The starting design was an 81-residue minibinder modelled against a face of aspartate 1-decarboxylase formed mostly of β-strands.

Target sequence: MQKIILNSKIHRMLVTNKNINYEGSIEIDKEILDLSNIHEGEMVQVVNLNTGERFETYTIAGKPGSRVCALNGGAARKGEIGDLLLIMSYCIIDLDKIETHKPTILIMGEGNEVKAKK

Starting design: GKVTVKLPKVGKEFEFEAELARIFLMAYKEAYDYFVEDEGYTEEELNELVVEVLENPEKYPLIAQHPDVLLEAVFDVIENR

The two are predicted to dock like this:
Amino acid sequence: MQKIILNSKIHRMLVTNKNINYEGSIEIDKEILDLSNIHEGEMVQVVNLNTGERFETYTIAGKPGSRVCALNGGAARKGEIGDLLLIMSYCIIDLDKIETHKPTILIMGEGNEVKAKK
Amino acid sequence: GKVTVKLPKVGKEFEFEAELARIFLMAYKEAYDYFVEDEGYTEEELNELVVEVLENPEKYPLIAQHPDVLLEAVFDVIENR
């Protein structure tokens, strides 16, 4: 038996860019994706704290070290530059792995620096 | 059904729908791990911040249906004090 369970959360991710003419996605600095255990192309759930929007999209990798978080295409309608996001990924694991599973939690600081990783 | 969640050391209780109570308790654990374990807050200090979030739904309207944003709301309280 398999379960869908939280894989990762990124708290307080600041929207740095919007690109309405790009394919719908959320673009995230590759280094931040790596630290959060989220892979390019992975589906994520996003809550925009400022607008109340909750939506799903997929990730694309931004330039490593850029600290970018861009709302692209249709996702650009879901927020503004300067908004804070909660970003969550989920995984499918075997039931016998649930007791040892620990999600990766990032808490972002000023300018999308990583303030804490749990 | 509705479930009552008690916050230790501040004498406050809050009602949630059962499934939202589970999400809230998970989010509270994340906030506890960060603010109390890492950042040196007392449990009472954290719980006072959480009470301010829960008692001000006009300022924090997302919490009622999305308690997983608790950590973001607590940060907002701290930053606006």
């Amino acid at each position: 038996m398999q379960k869908i369970i939280l894989n990762s959360k990124i708290h307080r991710m600041l929207v740095t860019n919007k690109n309405i003419n790009y394919e719908g996605s959320i673009e995230i600095d590759k280094e931040i994706l790596d630290l959060s255990n989220i892979h390019e192309g992975e589906m994520v759930q996003v809550v925009n704290l400022n607008t109340g929007e909750r939506f799903e999209t997929y990730t694309i990798a931004g330039k490593p070290g850029s600290r970018v978080c861009a709302l692209n295409g249709g996702a650009a309608r879901k927020g503004e530059i300067g908004d804070l996001l909660l970003i969550m990924s989920y995984c499918i694991i075997d039931l016998d792995k649930i007791e040892t599973h620990k999600p990766t939690i990032l808490i972002m600081g000023e300018g999308n620096e990583v303030k804490a990783k749990k | 059904g509705k479930v009552t969640v008690k916050l230790p050391k501040v004498g406050k209780e809050f009602e949630f729908e059962a499934e939202l109570a589970r999400i809230f308790l998970m989010a509270y654990k994340e906030a506890y791990d960060y603010f109390v374990e890492d950042e040196g807050y007392t449990e009472e200090e954290l719980n006072e911040l959480v009470v301010e979030v829960l008692e001000n739904p006009e300022k924090y309207p997302l919490i009622a249906q999305h308690p997983d944003v608790l950590l973001e709301a607590v940060f907002d309280v701290i930053e606006n004090r």

On binder helix 1, E30 formed a salt bridge with target K9 and a hydrogen bond to target H11, Y34 lay against target I107, K115 and A116, and D38 paired with target K118. Binder L62 on helix 3 and V69 in the following loop covered target L49, while H66 and D68 engaged target R54. Helix 4 set L71, E72, F75 and E79 across target H11, R12 and I107.

All structures and binding changes were computational predictions, not laboratory measurements.

## Candidate 1

Given E30R/L62V, the binder was expected to fall far short of the starting design in binding. No reliable pose emerged. Arginine replaced the acid paired with target K9, probably turning attraction into repulsion, while valine shortened the side chain covering target L49 and G52.

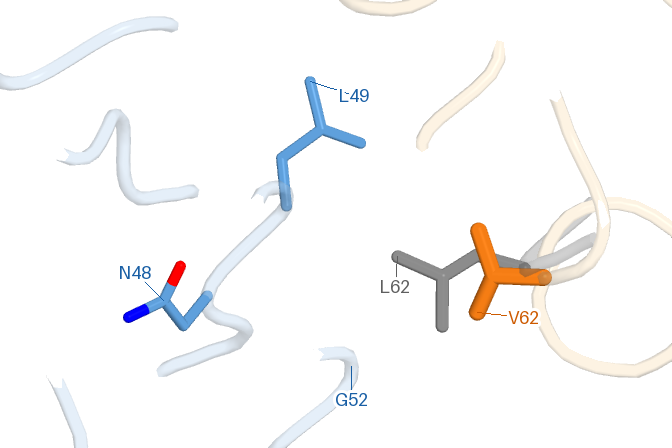
L62V is overlaid on the earlier pose near target L49 and G52, with the old side chain gray, the new one orange and target residues blue. The close-ups each come from a single predicted structure, whose polar contacts are dashed; a bond that most other predictions lack is treated as absent in the text.

## Candidate 2

With Y34R/L71V applied, binding was presumably much reduced. Both original residues had rested on target I107, and the variant could not be placed with confidence. Trading a ring for a charge and shortening the leucine may have stripped hydrophobic cover from that patch.

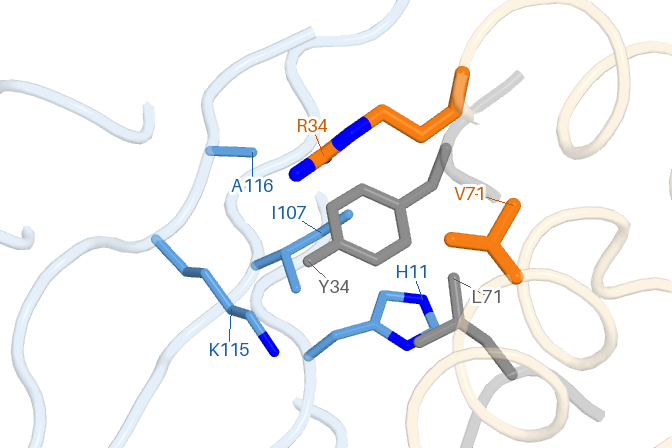
Y34R/L71V is shown with target H11, I107, K115 and A116.

## Candidate 3

L71D/E72P was a large predicted loss for binding. The new contacts were uncertain, but aspartate brought charge to a position facing target I107. Proline removed the carboxylate that bonded to target H11 and the R12 backbone, and may also have distorted helix 4.

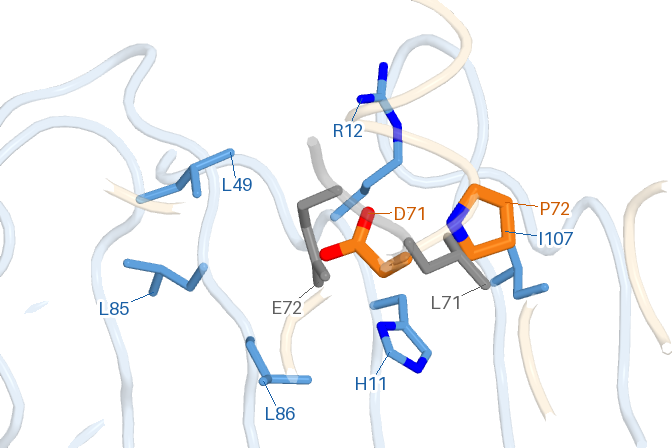
L71D/E72P is overlaid on the earlier pose near target H11, R12, L49 and I107.

## Candidate 4

With D33W/Y34W/L71N, the modelled association seemed to deteriorate sharply, leaving no dependable pose. Binder D33 had only grazed target K118, whereas Y34 and L71 had covered target I107. Crowding by two tryptophans and the polarity of asparagine were both plausible causes.

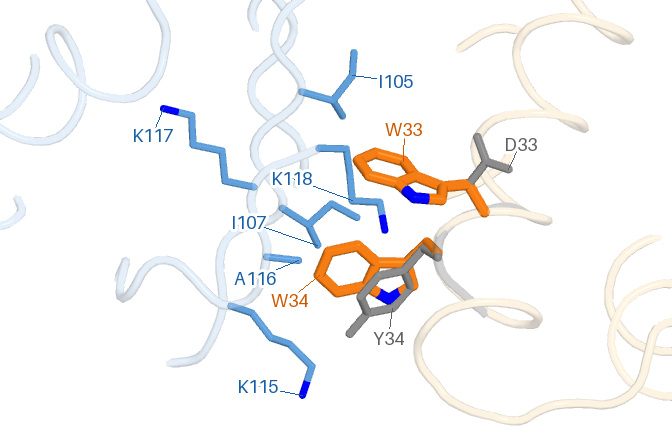
D33W/Y34W is overlaid on the earlier pose near target I107, K115 and K118.

## Candidate 5

Given E30L/Y34K/L62F, the variant was expected to bind far less well than the starting design. Its placement was unresolved. Leucine could not pair with target K9, lysine may have repelled target K115, and phenylalanine added bulk where binder L62 had met target L49 and G52.

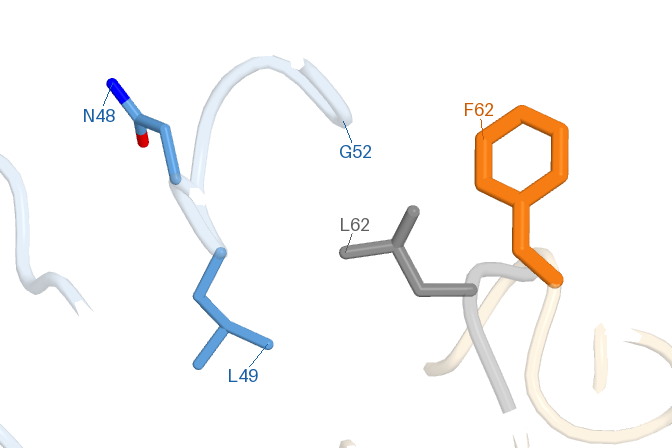
L62F is overlaid on the earlier pose near target N48, L49 and G52.

## Candidate 6

With E30L/E72Q applied, binding was presumably far weaker. No convincing complex was obtained. Both mutations removed an acid that had bonded to target H11, suggesting that negative charge mattered near target K9 and R12, although their separate effects were unknown.

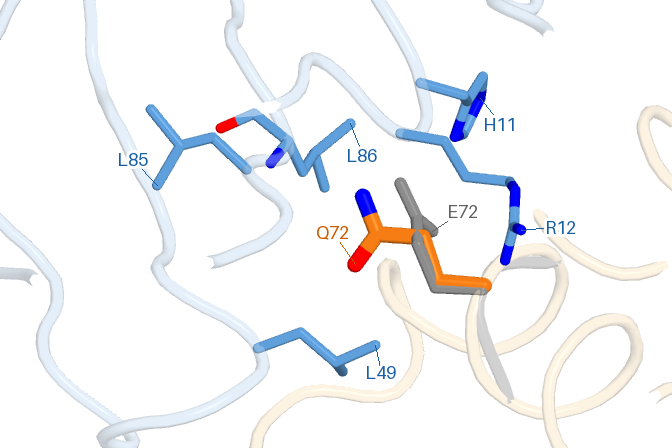
E72Q is overlaid on the earlier pose near target H11, R12 and L49.

## Candidate 7

F14Y/E72D was a predicted gain for binding, and the variant became the working design. Binder D72 kept the glutamate's contacts and added both packing against target R12 and a hydrogen bond to it through its own backbone. Binder D76 gained a salt bridge with target R12, and F75 reached target K115. The shorter acid may have seated helix 4 more snugly. Binder position 14 had no persistent target contact before or after, but a contribution from F14Y could not be excluded.

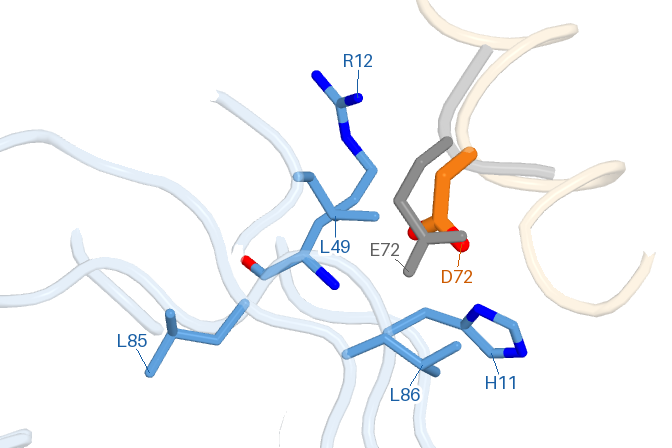
E72D is shown with target H11, R12 and L49.

## Candidate 8

With D33H/L71R, the predicted association seemed to worsen greatly relative to the working design. The binding mode became uncertain. Since binder D33 had been peripheral, the likelier cause was a long, charged arginine where leucine had fitted against target H11 and I107.

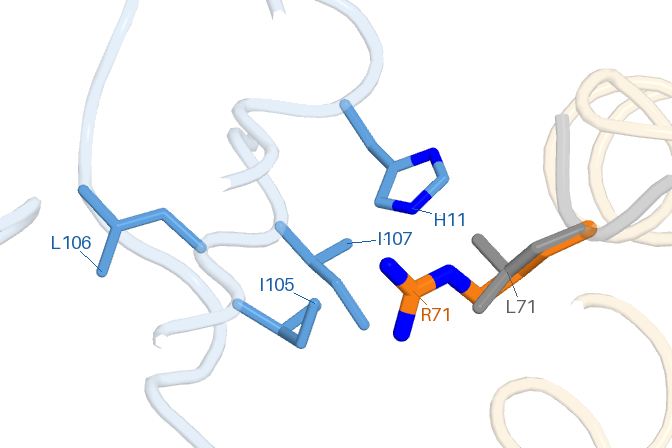
L71R is overlaid on the earlier pose near target H11, I105 and I107.

## Candidate 9

Given M26Q/H66G, the variant was expected to surpass the working design in binding, and both mutations were carried forward. Binder Q26 brushed target L6, P103 and I105, whereas methionine had made no lasting contact. G66 gave up the histidine's hydrogen bond and packing with target R54.

Elsewhere, binder Q65 replaced L62 against target G52, D33 settled on target K118, and K29 approached the like-charged target K102. Binder D72 lost its hydrogen bonds with target R12. These mixed changes did not clearly explain the gain, though glycine may have let the loop relax.

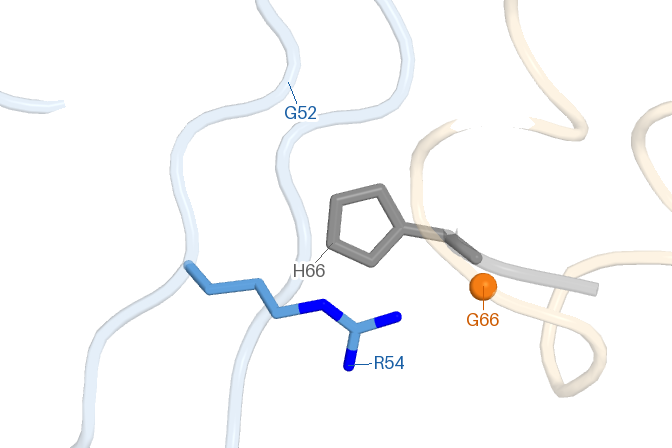
H66G is shown with target G52 and R54.

## Candidate 10

With E30Q/D38N/F75H applied, binding was presumably reduced by a wide margin. No trustworthy pose remained. The amides preserved shape but lacked the charge for salt bridges with target K9 and K118, and histidine offered target R12 and I107 a smaller, more polar ring. Any of the three could have contributed.

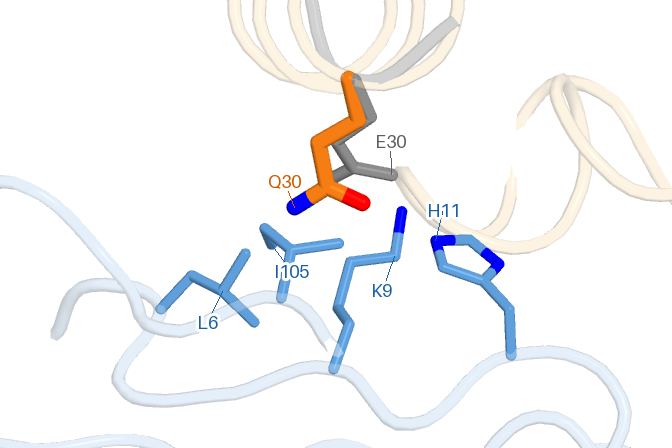
E30Q is overlaid on the earlier pose near target K9, H11 and I105.

## Candidate 11

L20N/Q65K was predicted to be roughly binding-neutral and was not adopted. Binder K65, like the glutamine, lay on target G52 and bonded through its backbone to target R54, contacts that apparently suited either side chain. Binder position 20 had no regular target contact in either form.

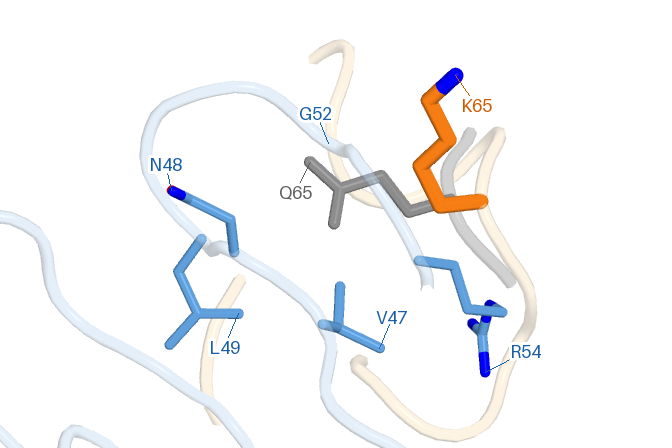
Q65K is shown with target V47, L49, G52 and R54.

## Candidate 12

With A27L/D68E, the computed association seemed to deteriorate. Binder E68 retained the salt bridge with target R54, the backbone hydrogen bond to target K9 and the packing against target M88. L27, like alanine, only skimmed target K9. However, binder E30 shifted its packing from target K9 to H11, and D33 exchanged packing for a backbone hydrogen bond with target K118. The larger side chains may have nudged helix 1 out of position.

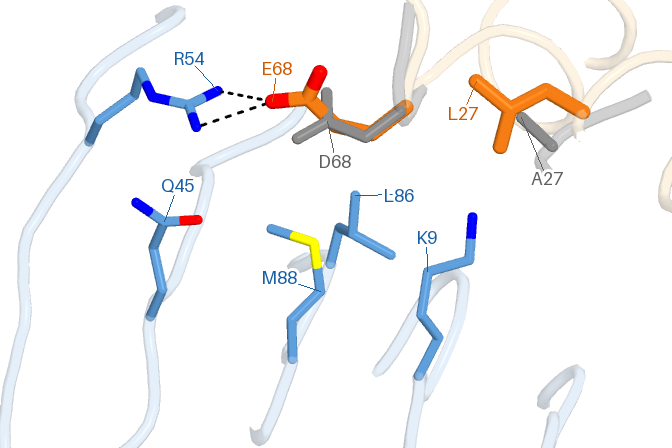
A27L/D68E is shown with target K9, R54 and M88.

## Candidate 13

Given D68N/F75M/E79P, the variant was expected to fall far below the working design in binding. Its contacts could not be assigned reliably. The mutations removed acids paired with target R54 and R12, along with the ring lying on target R12 and I107. Proline may also have frayed helix 4.

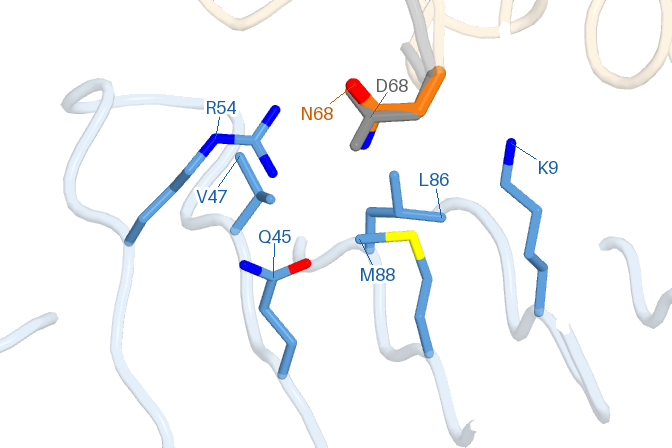
D68N is overlaid on the earlier pose near target K9, R54 and M88.

## Candidate 14

With E30V/D68F/D72Q applied, binding was presumably much diminished, and the pose was undetermined. Three acids serving target K9, R54 and H11 disappeared together, which probably removed much of the charge complementarity with this basic surface.

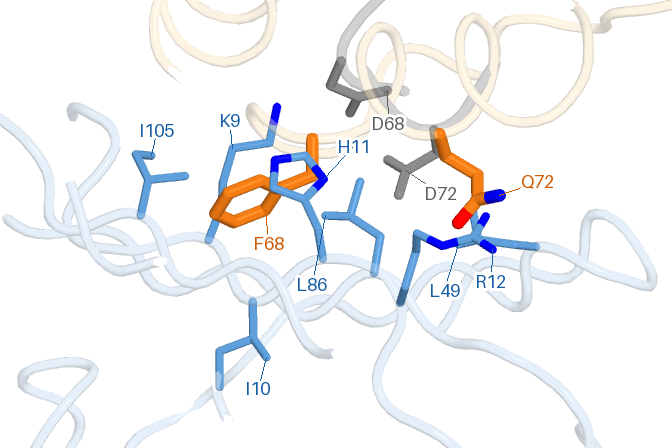
D68F/D72Q is overlaid on the earlier pose near target K9, H11, R12 and L49.

## Candidate 15

D68S/E79D was a large computed loss for binding. Binder S68 kept the backbone hydrogen bond to target K9 but lost both the salt bridge with target R54 and the packing against target M88. D79 still paired with target R12. Binder Q65 rearranged and hydrogen-bonded to target R54, while F75 left target I107. The contacts pointed to D68S as the likelier cause, though it was not tested alone.

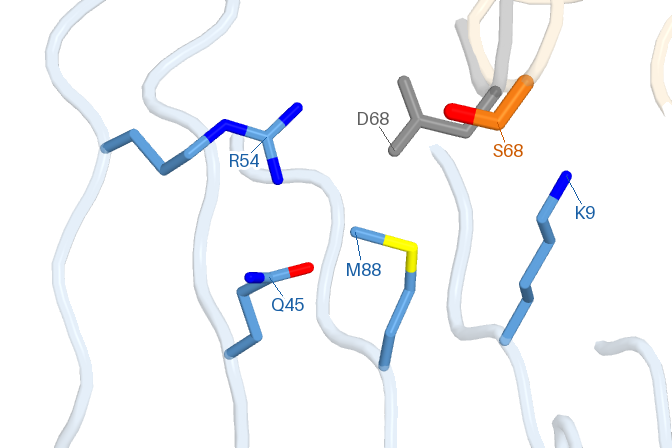
D68S is shown with target K9, Q45, R54 and M88.

## Candidate 16

With L20N/Q65K/A73Q, the modelled association seemed to improve, and all three mutations were kept. Because L20N/Q65K alone had been about neutral, A73Q appeared to make the difference in this background. The contacts did not show why. Neither N20 nor Q73 engaged the target consistently, K65 now only grazed target R54, and D33 lost its packing on target K118. Binder K29 moved clear of target K102, but it had also done so in candidate 11.

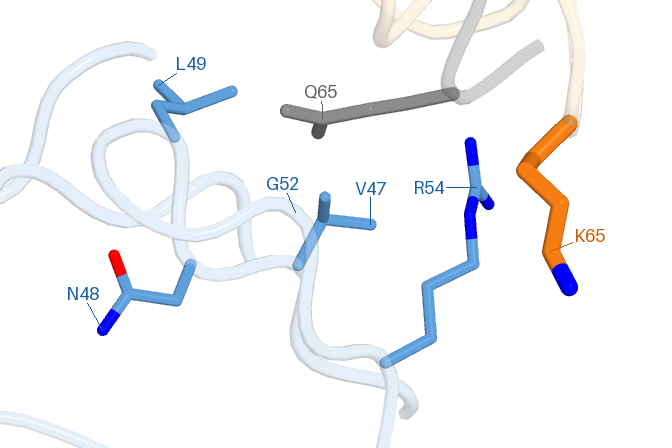
Q65K is shown beside target V47, L49, G52 and R54.

## The final design and the target's preferences

Candidate 16 was the best design overall and was predicted to bind far better than the start, with a confidently modelled interface. It carried F14Y/L20N/M26Q/Q65K/H66G/E72D/A73Q.

Final design: GKVTVKLPKVGKEYEFEAENARIFLQAYKEAYDYFVEDEGYTEEELNELVVEVLENPEKYPLIAKGPDVLLDQVFDVIENR

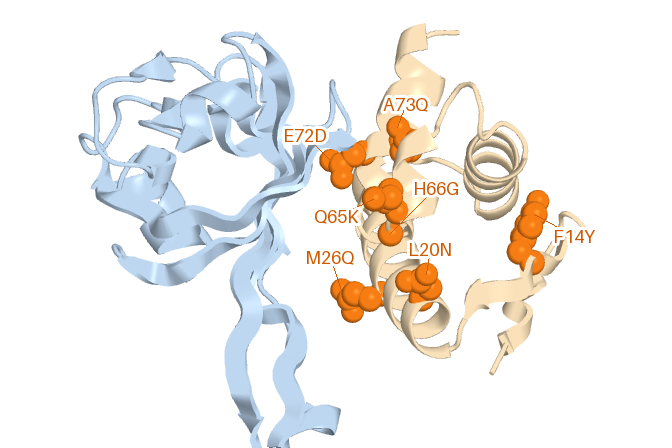
The final complex is shown with the target pale blue, the binder pale orange and side chains that differ from the start as orange spheres.

The predictions favored a binder that met this target's basic residues with acids: E30 at target K9 and H11, D38 at target K118, D68 at target R54, D72 at target H11, and D76 and E79 at target R12. Length appeared to matter along with charge, since designs with aspartate at binder positions 68 and 72 fared better than those with glutamate. Hydrophobic and aromatic side chains completed the interface, with Y34, L71 and F75 around target I107, and L62 and V69 over target L49. Glycine sufficed at binder position 66, where the backbone bonded to target R54 in the final model.

The predictions disfavored designs that neutralized or reversed the interface acids, put smaller, polar or charged residues in place of binder L71, replaced Y34 or F75, or introduced proline into helix 4. Because mutations came in groups, these preferences were best supported at binder positions 30, 68 and 71, where several different replacements accompanied predicted losses.